User: What makes this site on a target chemically awkward for a nanobody? As I see it, oily patches sit beside both positive and negative side chains, so a binder has to bury grease without stranding charge. The target is the energy transducer TonB from Paracoccaceae, possibly one domain of it.
Target sequence: MARPEREKAIKAATPDAEPSSSSVEAASTQPQSSAASRAGATDAKAQWGAAIRKRVERRKAYPRAAQGANGEVVVRMVIGTTGSLESVSVTRSSGNVELDKAALAAVRRAGRFPKAPEALEGNRHVFSLPIRFSP
Starting nanobody: EVQLVESGGGLVQPGGSLRLSCAASDYSIRLDLMGWYRQAPGKGREFVAAILSGGITLYADSVKGRFTISRDNSKNTVYLQMNSLRAEDTAVYYCAADSISDPDYDYWGQGTQVTVSS

Predicted complex (target, then binder):
């Protein structure tokens, strides 16, 4: 089943620069909690981003007014800790206003997103999400 | 309920200019996209220009370089400066807007006539 690759594609929308912690391997059994905490937070962030993308993709609808145009819209989303959509804007237009509108509508219809995982700090989270349209 | 009110249409000679305005009547609604469409007699409604959240502007190819869209965020008002007008620009011009509060509905004005004739 090739479905897992779609969930992992969100890594590009959430840059992960976590360095390897190989330098502390000498006492791996005792300090395992700090490495596990960073690995858990990285996994939680990736899973949360995947859930956000999946909700938006479920609400995506090809607009008839775009008359068969293909395109990609990149949106910037700000999502609060509770999963509330605090803002959305287009950061890269497809060049077609109907596709740009459809991308914004998909994000707004997805509406409430899952709560942020407790491992993530901060009260606002920014995602850059490409949304592709094909007839 | 938001009402969009267009103004500034009229009769103008080829090569002339007009400035259209569209004001939203309800300041409690956040309008994330505002723009202009037009409909000539016997034709479908076509896109002219839009200004998106974040300030990105889009233009139909037929008006690029001649029309400029702008927005006064403090007044929920969008403007369309139309220069170098041609006979083929003759149409009813409609203001349109989207809102995050009501994502399934577009708001439309009643339209303003622009006639380009010598």
């Amino acid at each position: 089943m090739a479905r897992p690759e779609r969930e992992k594609a969100i890594k590009a929308a959430t840059p992960d620069a976590e360095p390897s912690s190989s330098s502390v391997e000498a006492a791996s059994t005792q300090p395992q909690s700090s490495a596990a905490s960073r690995a858990g937070a990285t996994d939680a962030k990736a899973q949360w981003g995947a859930a956000i993308r999946k909700r938006v993709e479920r609400r995506k609808a090809y607009p008839r007014a775009a008359q068969g145009a293909n395109g990609e819209v990149v949106v910037r989303m700000v999502i609060g800790t509770t999963g509330s959509l605090e803002s959305v804007s287009v950061t890269r237009s497809s060049g077609n206003v109907e596709l740009d509108k459809a991308a914004l509508a998909a994000v707004r219809r997805a509406g409430r997103f899952p709560k942020a995982p407790e491992a993530l700090e901060g009260n606002r989270h920014v995602f850059s999400l490409p949304i592709r349209f094909s007839p | 309920e938001v009402q969009l009110v267009e103004s500034g249409g009229g009769l103008v000679q080829p090569g002339g200019s007009l400035r259209l305005s569209c004001a939203a009547s309800d300041y409690s609604i956040r309008l994330d996209l505002m723009g202009w469409y037009r409909q000539a007699p016997g034709k479908g409604r076509e896109f002219v220009a839009a200004i998106l959240s974040g300030g990105i502007t889009l233009y139909a190819d037929s008006v690029k370089g001649r029309f400029t869209i702008s927005r006064d965020n403090s007044k929920n008002t969008v403007y369309l400066q139309m220069n170098s007008l041609r006979a083929e620009d003759t149409a009813v011009y409609y203001c349109a807007a989207d809102s995050i509060s009501d994502p399934d509905y577009d708001y439309w004005g009643q339209g303003t006539q622009v006639t380009v004739s010598s």

Reply: That is the problem. The target's site pairs a strand, including V90 and T91, with a helix carrying V97, E98, D100, K101, L104, A105, R108 and R109. In the starting model, the binder's I56 and L58 (CDR2) cover V90, T91, G95 and V97, while its D32 (CDR1), D104 and D106 (CDR3) pair with R108, R109 and K101. Numbering simply runs along each chain. Structures and outcomes here are all computed, not measured, so experiments could disagree about binding.

User: Begin in CDR2 with A50L+I56E. A50 only grazes the target's V97, while I56 lies against V90 and T91. Any predicted binding benefit from this pair?

Reply: None. It's a predicted liability, and a large one, so the starting design remains the running best. The model no longer places either new side chain reliably. E56 would put a charge where I56 met nonpolar V90, which may hurt, but the pair doesn't show which substitution is to blame.

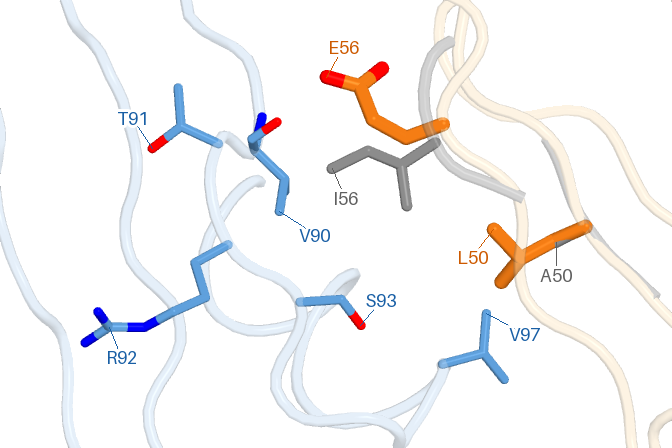
I56E and A50L, with the old side chains in gray, the new ones in orange and the target's residues, including V90, T91 and V97, in blue; the variant is laid onto the earlier design's pose. These views use one predicted model apiece and draw its polar contacts as dashes; the text follows the consensus of the predictions, so the two can differ.

User: Next, L52H, also in CDR2. L52 makes only slight contact with the target's V90 and D100. Characterise the predicted effect on binding.

Reply: Favourable: binding is predicted to improve, and L52H is carried forward. H52 now rests against both V90 and D100 and hydrogen-bonds to D100. A polar ring probably suits this spot because it can serve an oily neighbour and an acidic one together.

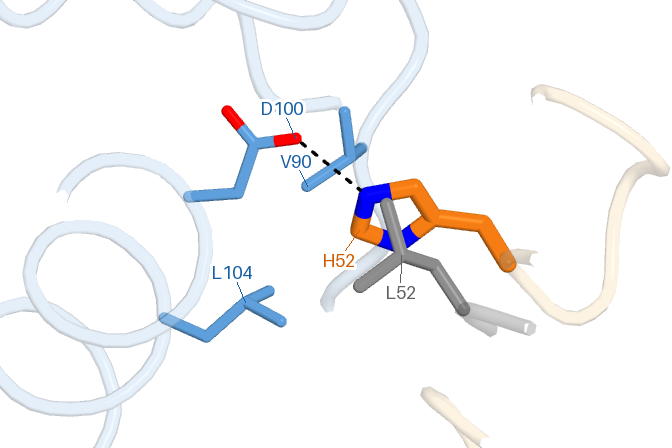
L52H beside the target's V90, D100 and L104.

User: Now S101G, in CDR3. S101 has no lasting contact with the target. Does the variant lose or gain predicted affinity relative to the running best?

Reply: It gains affinity, by prediction, and becomes the running best. G101 doesn't touch the target steadily either, and the model even loses the salt bridge between the binder's D32 and the target's R108. The contacts don't explain this gain.

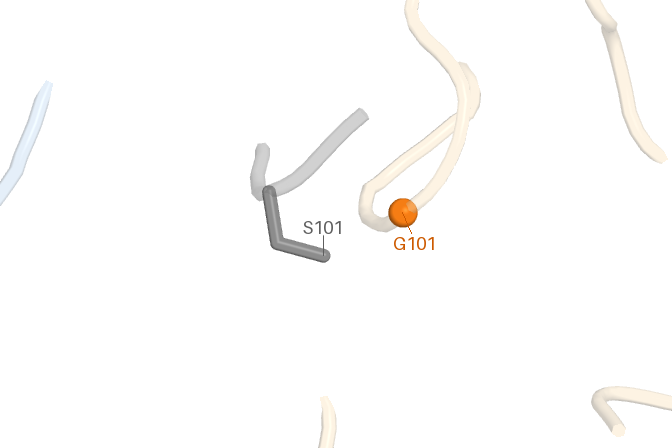
S101G, with the old binder laid onto the new pose; no target residue is close enough to be drawn.

User: Back to position 52 with H52Y. H52 touches V90 and D100 and hydrogen-bonds to D100. Is this variant predicted to be a stronger binder than the running best?

Reply: No, much weaker by prediction, so H52 stays. Yet Y52 keeps those contacts and adds L104. Elsewhere, the binder's P103 loses its contact with the target's R109. That is a small change beside so large a drop, and the contacts leave the result mostly unexplained.

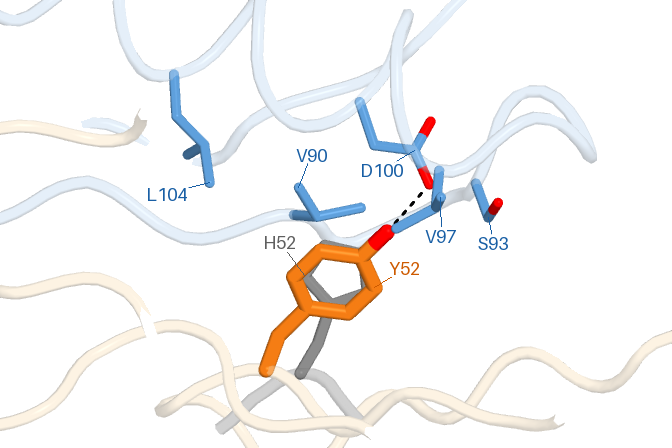
H52Y beside the target's V90, V97, D100 and L104.

User: In CDR1, L33 lies along the target's K101. Does L33S bring any predicted binding benefit?

Reply: None. It's a large predicted liability, and L33 is kept. The model can't settle S33 against the target. Serine is small and polar, so it probably can't replace leucine's nonpolar bulk along the carbon chain of K101.

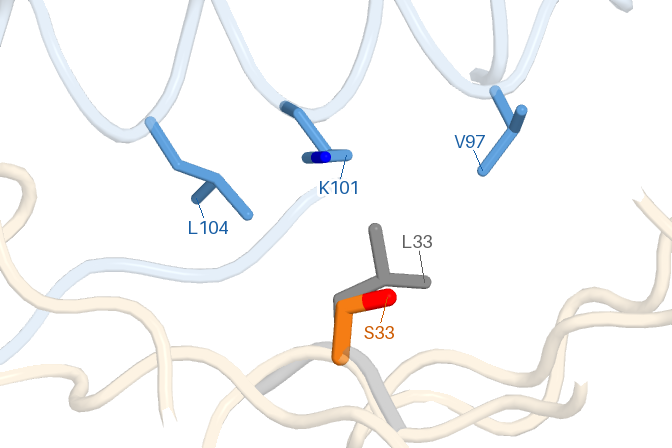
L33S near the target's V97, K101 and L104, with the variant laid onto the earlier design's pose.

User: Consider P103S+D104W in CDR3. P103 sits against the target's R108 and R109, and D104 forms a salt bridge with R109. How would you characterise the predicted effect?

Reply: Unfavourable: predicted binding suffers badly, and the running best is unchanged. S103 keeps only a faint touch on R108, while W104 swings its contacts to K101 and A102. Losing the acid's charge pairing with R109 may contribute, but the two substitutions can't be separated here.

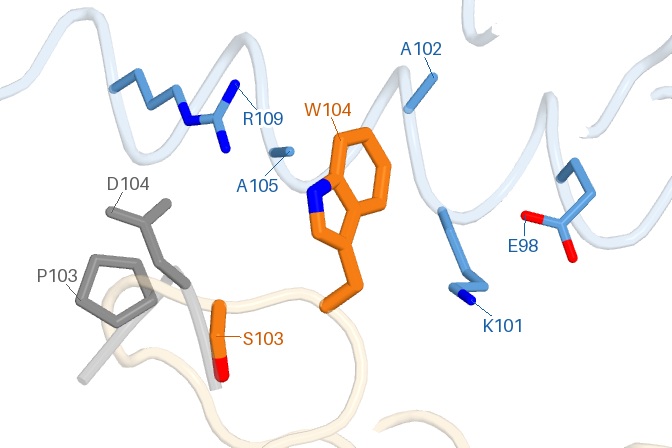
P103S and D104W near the target's K101, A102, A105 and R109, with the old binder laid onto the new pose.

User: What about H52L+I100Y? H52 has its V90 and D100 contacts and the hydrogen bond to D100; I100, in CDR3, rests on R108. Is affinity predicted to rise or fall against the running best?

Reply: It falls, far down by prediction, and neither substitution is kept. L52 still touches V90 and D100 but gives up the hydrogen bond, as a nonpolar side chain must. Y100 stays on R108. The binder's D98 gains a salt bridge with K101, while P103 loses R109. The missing hydrogen bond is a plausible part of the cost, though I100Y may share it.

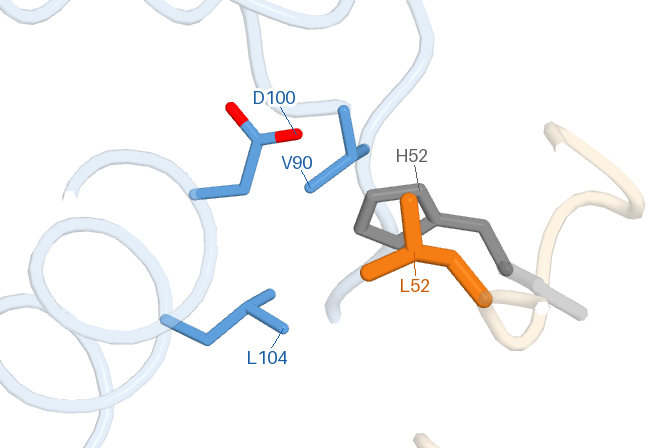
H52L beside the target's V90, D100 and L104.

User: Try L33A, then, with L33 still lying along K101. Is it predicted to be a stronger binder than the running best?

Reply: No, far weaker by prediction, and L33 stays. A33 has no reliable placement in the model. Alanine is nonpolar but small, so together with L33S this suggests that size matters here, not just oiliness.

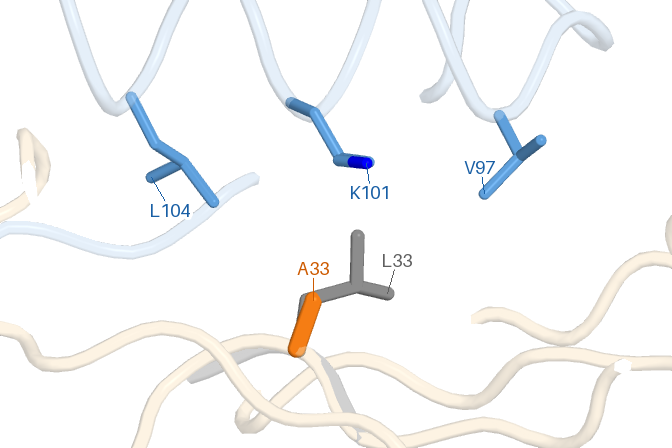
L33A near the target's V97, K101 and L104, with the variant laid onto the earlier design's pose.

User: Now L33M+D106T. L33 covers K101, and D106, in CDR3, forms a salt bridge with that same lysine. Any predicted benefit?

Reply: Yes, a predicted benefit, and both substitutions are carried forward. M33 reaches V97 as well as K101, while T106 only brushes K101. The D32 salt bridge with R108 returns, L58 meets N96, and D98 lies against K101. Methionine's long, nonpolar side chain may help, but the pair doesn't isolate it.

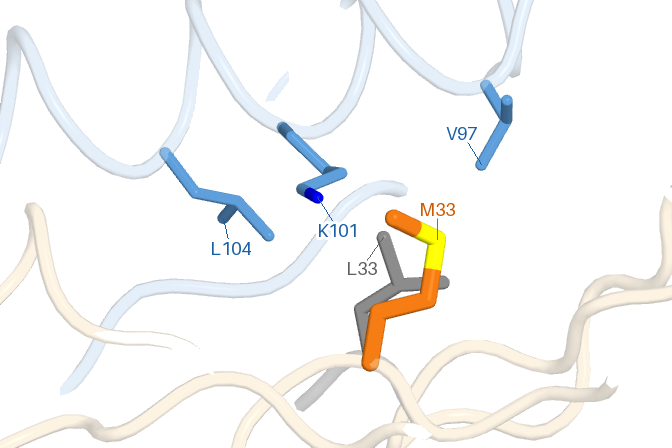
L33M near the target's V97, K101 and L104.

User: H52R+L58W changes two CDR2 residues. H52 has its V90 and D100 contacts, and L58 nestles among S93, G95, N96 and V97. What is the predicted effect on binding?

Reply: Unfavourable: binding is predicted to suffer severely, and the running best stands. The model places neither new side chain with confidence. Tryptophan may be too bulky for leucine's place, but R52 could equally be at fault.

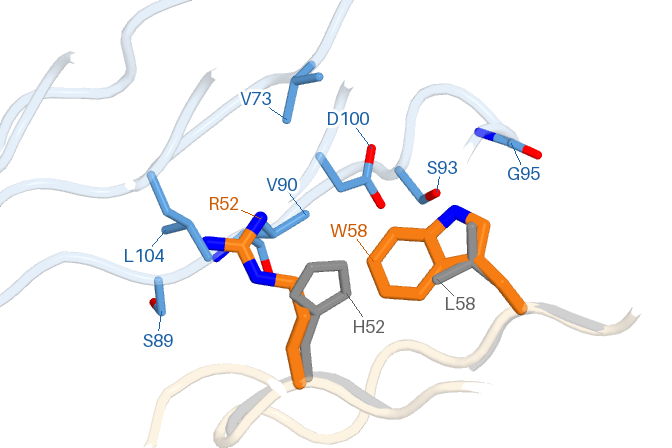
H52R and L58W near target residues including V90, S93, G95 and D100, with the variant laid onto the earlier design's pose.

User: L58R tests position 58 alone, replacing the leucine among S93, G95, N96 and V97. Does it gain or lose predicted affinity?

Reply: It loses a great deal of predicted affinity, so L58 stays. R58 has no dependable pose. A long, charged side chain is probably a poor replacement for a nonpolar one beside V97.

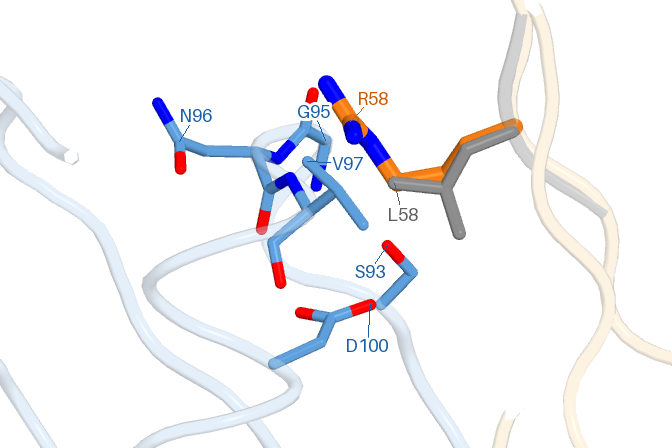
L58R near the target's S93, G95, N96, V97 and D100, with the variant laid onto the earlier design's pose.

User: In CDR3, P103 touches the target's A105 and R108. Is the P103L variant predicted to be stronger than the running best?

Reply: No, much weaker by prediction, and P103 is retained. The binder shifts in the model and L103 keeps no lasting contact. Leucine is nonpolar too, so oiliness alone evidently isn't enough; proline's rigidity may matter.

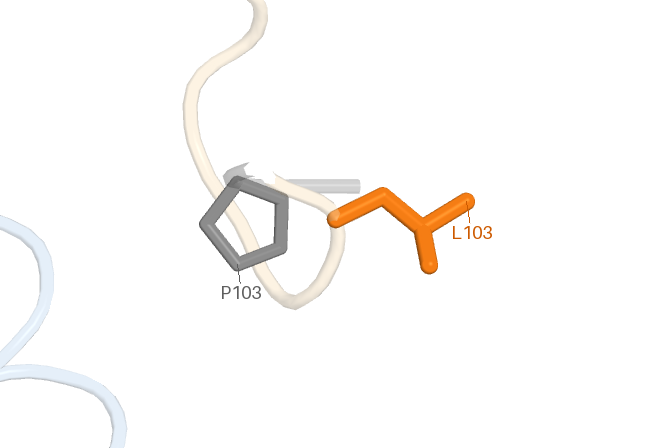
P103L, with the old binder laid onto the new pose; no target residue is close enough to be drawn.

User: Next is L58F+D98E. L58 has the same neighbours as before, and D98, in CDR3, contacts K101 and forms a salt bridge with it. Any binding benefit predicted?

Reply: None. It's a large predicted liability, and neither substitution is kept. Both new side chains lack a trustworthy placement. D98E preserves the charge but lengthens the side chain, and phenylalanine is bulkier than leucine; either change could be responsible.

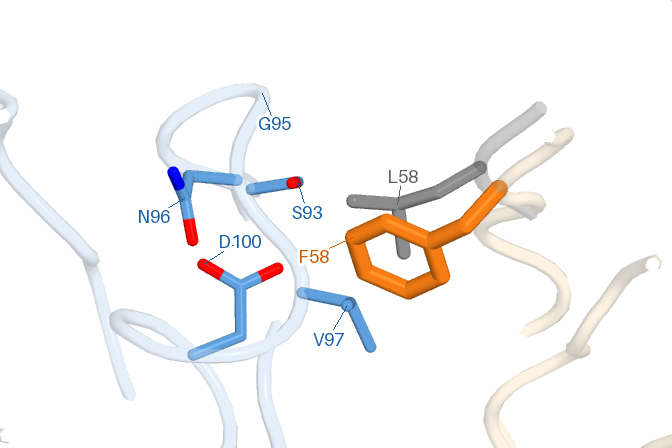
L58F near the target's S93, G95, N96, V97 and D100.

User: H52Y returns, now as H52Y+D104G. H52 touches V90 and D100, with its hydrogen bond to D100, and D104 pairs with R109. Characterise the predicted effect.

Reply: Favourable: predicted binding improves, and both substitutions are carried forward. Y52 keeps all of H52's contacts. G104 gives up the salt bridge and only skims A105 and R109, while M33 loses V97. H52Y fared badly earlier in a different background, so the gain may depend on the combination; the contacts don't say why.

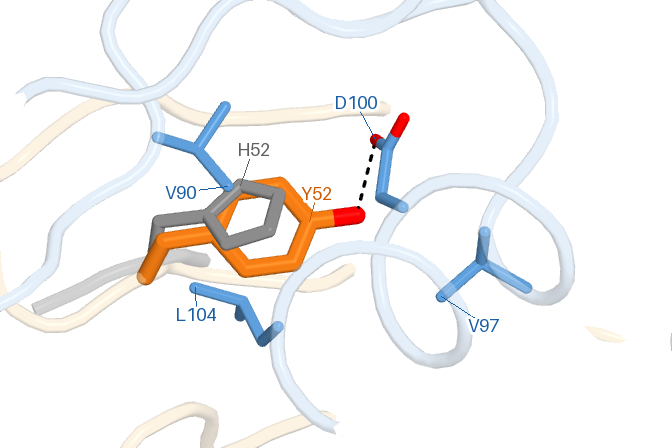
H52Y beside the target's V90, V97, D100 and L104.

User: What of G54I+G104E? G54, in CDR2, has a slight contact with S89, and G104 skims A105 and R109. Would this variant gain or lose affinity against the running best?

Reply: It loses affinity heavily, by prediction, and both glycines stay. E104 does regain a salt bridge with R109 and touches A105, while I54 just meets V90. But the binder shifts: D32 loses its salt bridge with R108, M33 leaves K101, and Y37 drops its hydrogen bond to E98. One recovered charge pair probably can't repay those losses, whichever substitution causes the shift.

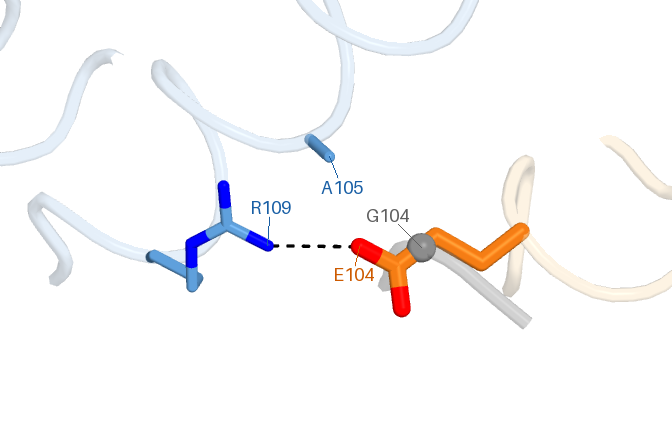
G104E near the target's A105 and R109.

User: Then Y52S. Y52 lies against V90 and D100 and hydrogen-bonds to D100. Is it predicted to be a stronger binder than the running best?

Reply: No, weaker by prediction, though the drop is less severe than many here, and Y52 stays. S52 merely grazes V90 and loses D100 altogether; T106 also loses a hydrogen bond to K101. Serine is probably too small to replace the aromatic ring's contacts.

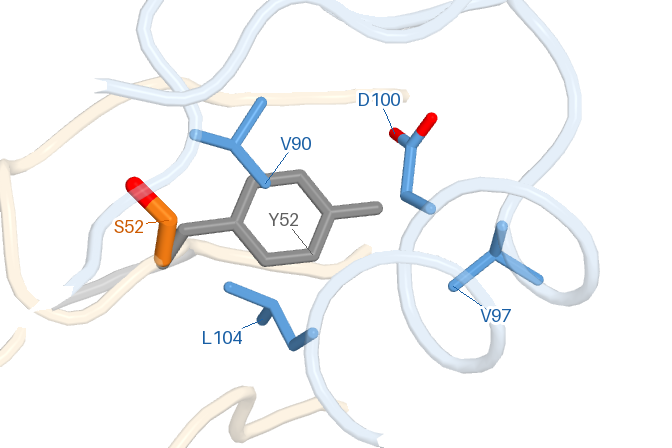
Y52S near the target's V90, V97, D100 and L104.

User: So which design finishes on top?

Reply: The one carrying L33M, L52Y, S101G, D104G and D106T, predicted to be far better than the start.
Final nanobody: EVQLVESGGGLVQPGGSLRLSCAASDYSIRLDMMGWYRQAPGKGREFVAAIYSGGITLYADSVKGRFTISRDNSKNTVYLQMNSLRAEDTAVYYCAADSIGDPGYTYWGQGTQVTVSS

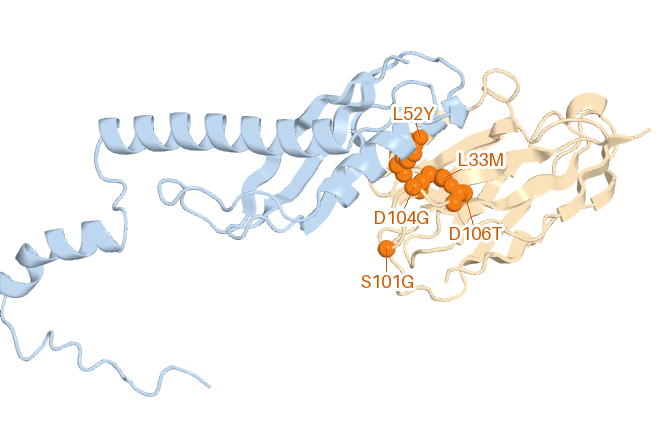
The whole final complex, with the target in pale blue, the binder in pale orange and the side chains that differ from the start as orange spheres.

User: What does this target want from a binder, then?

Reply: The predictions favor a long, nonpolar side chain at position 33, against K101: leucine and methionine serve, while serine and alanine fail. Position 52 favors a ring that can both touch V90 and hydrogen-bond to D100. Histidine beats leucine there, and tyrosine does well alongside G104 but not in the earlier background; serine is too little.

Position 58 favors leucine beside G95, N96 and V97. Arginine fails alone, and tryptophan and phenylalanine fail in pairs. P103 is best left as proline against A105 and R108, since leucine fails alone and serine fails in a pair. I56 covers V90 and T91, and its one replacement, glutamate, fails alongside A50L.

For charge, D32 facing R108 and D98 facing K101 look worth keeping, though D32 is never varied and D98 only in a pair. More acid isn't automatically better: the best design lacks both D104 and D106, though each was removed together with another change. Avoid trading a snug nonpolar contact for charge, or judging a substitution by its own contacts alone. G101 helps without touching the target, and H52Y changes its fate with its surroundings.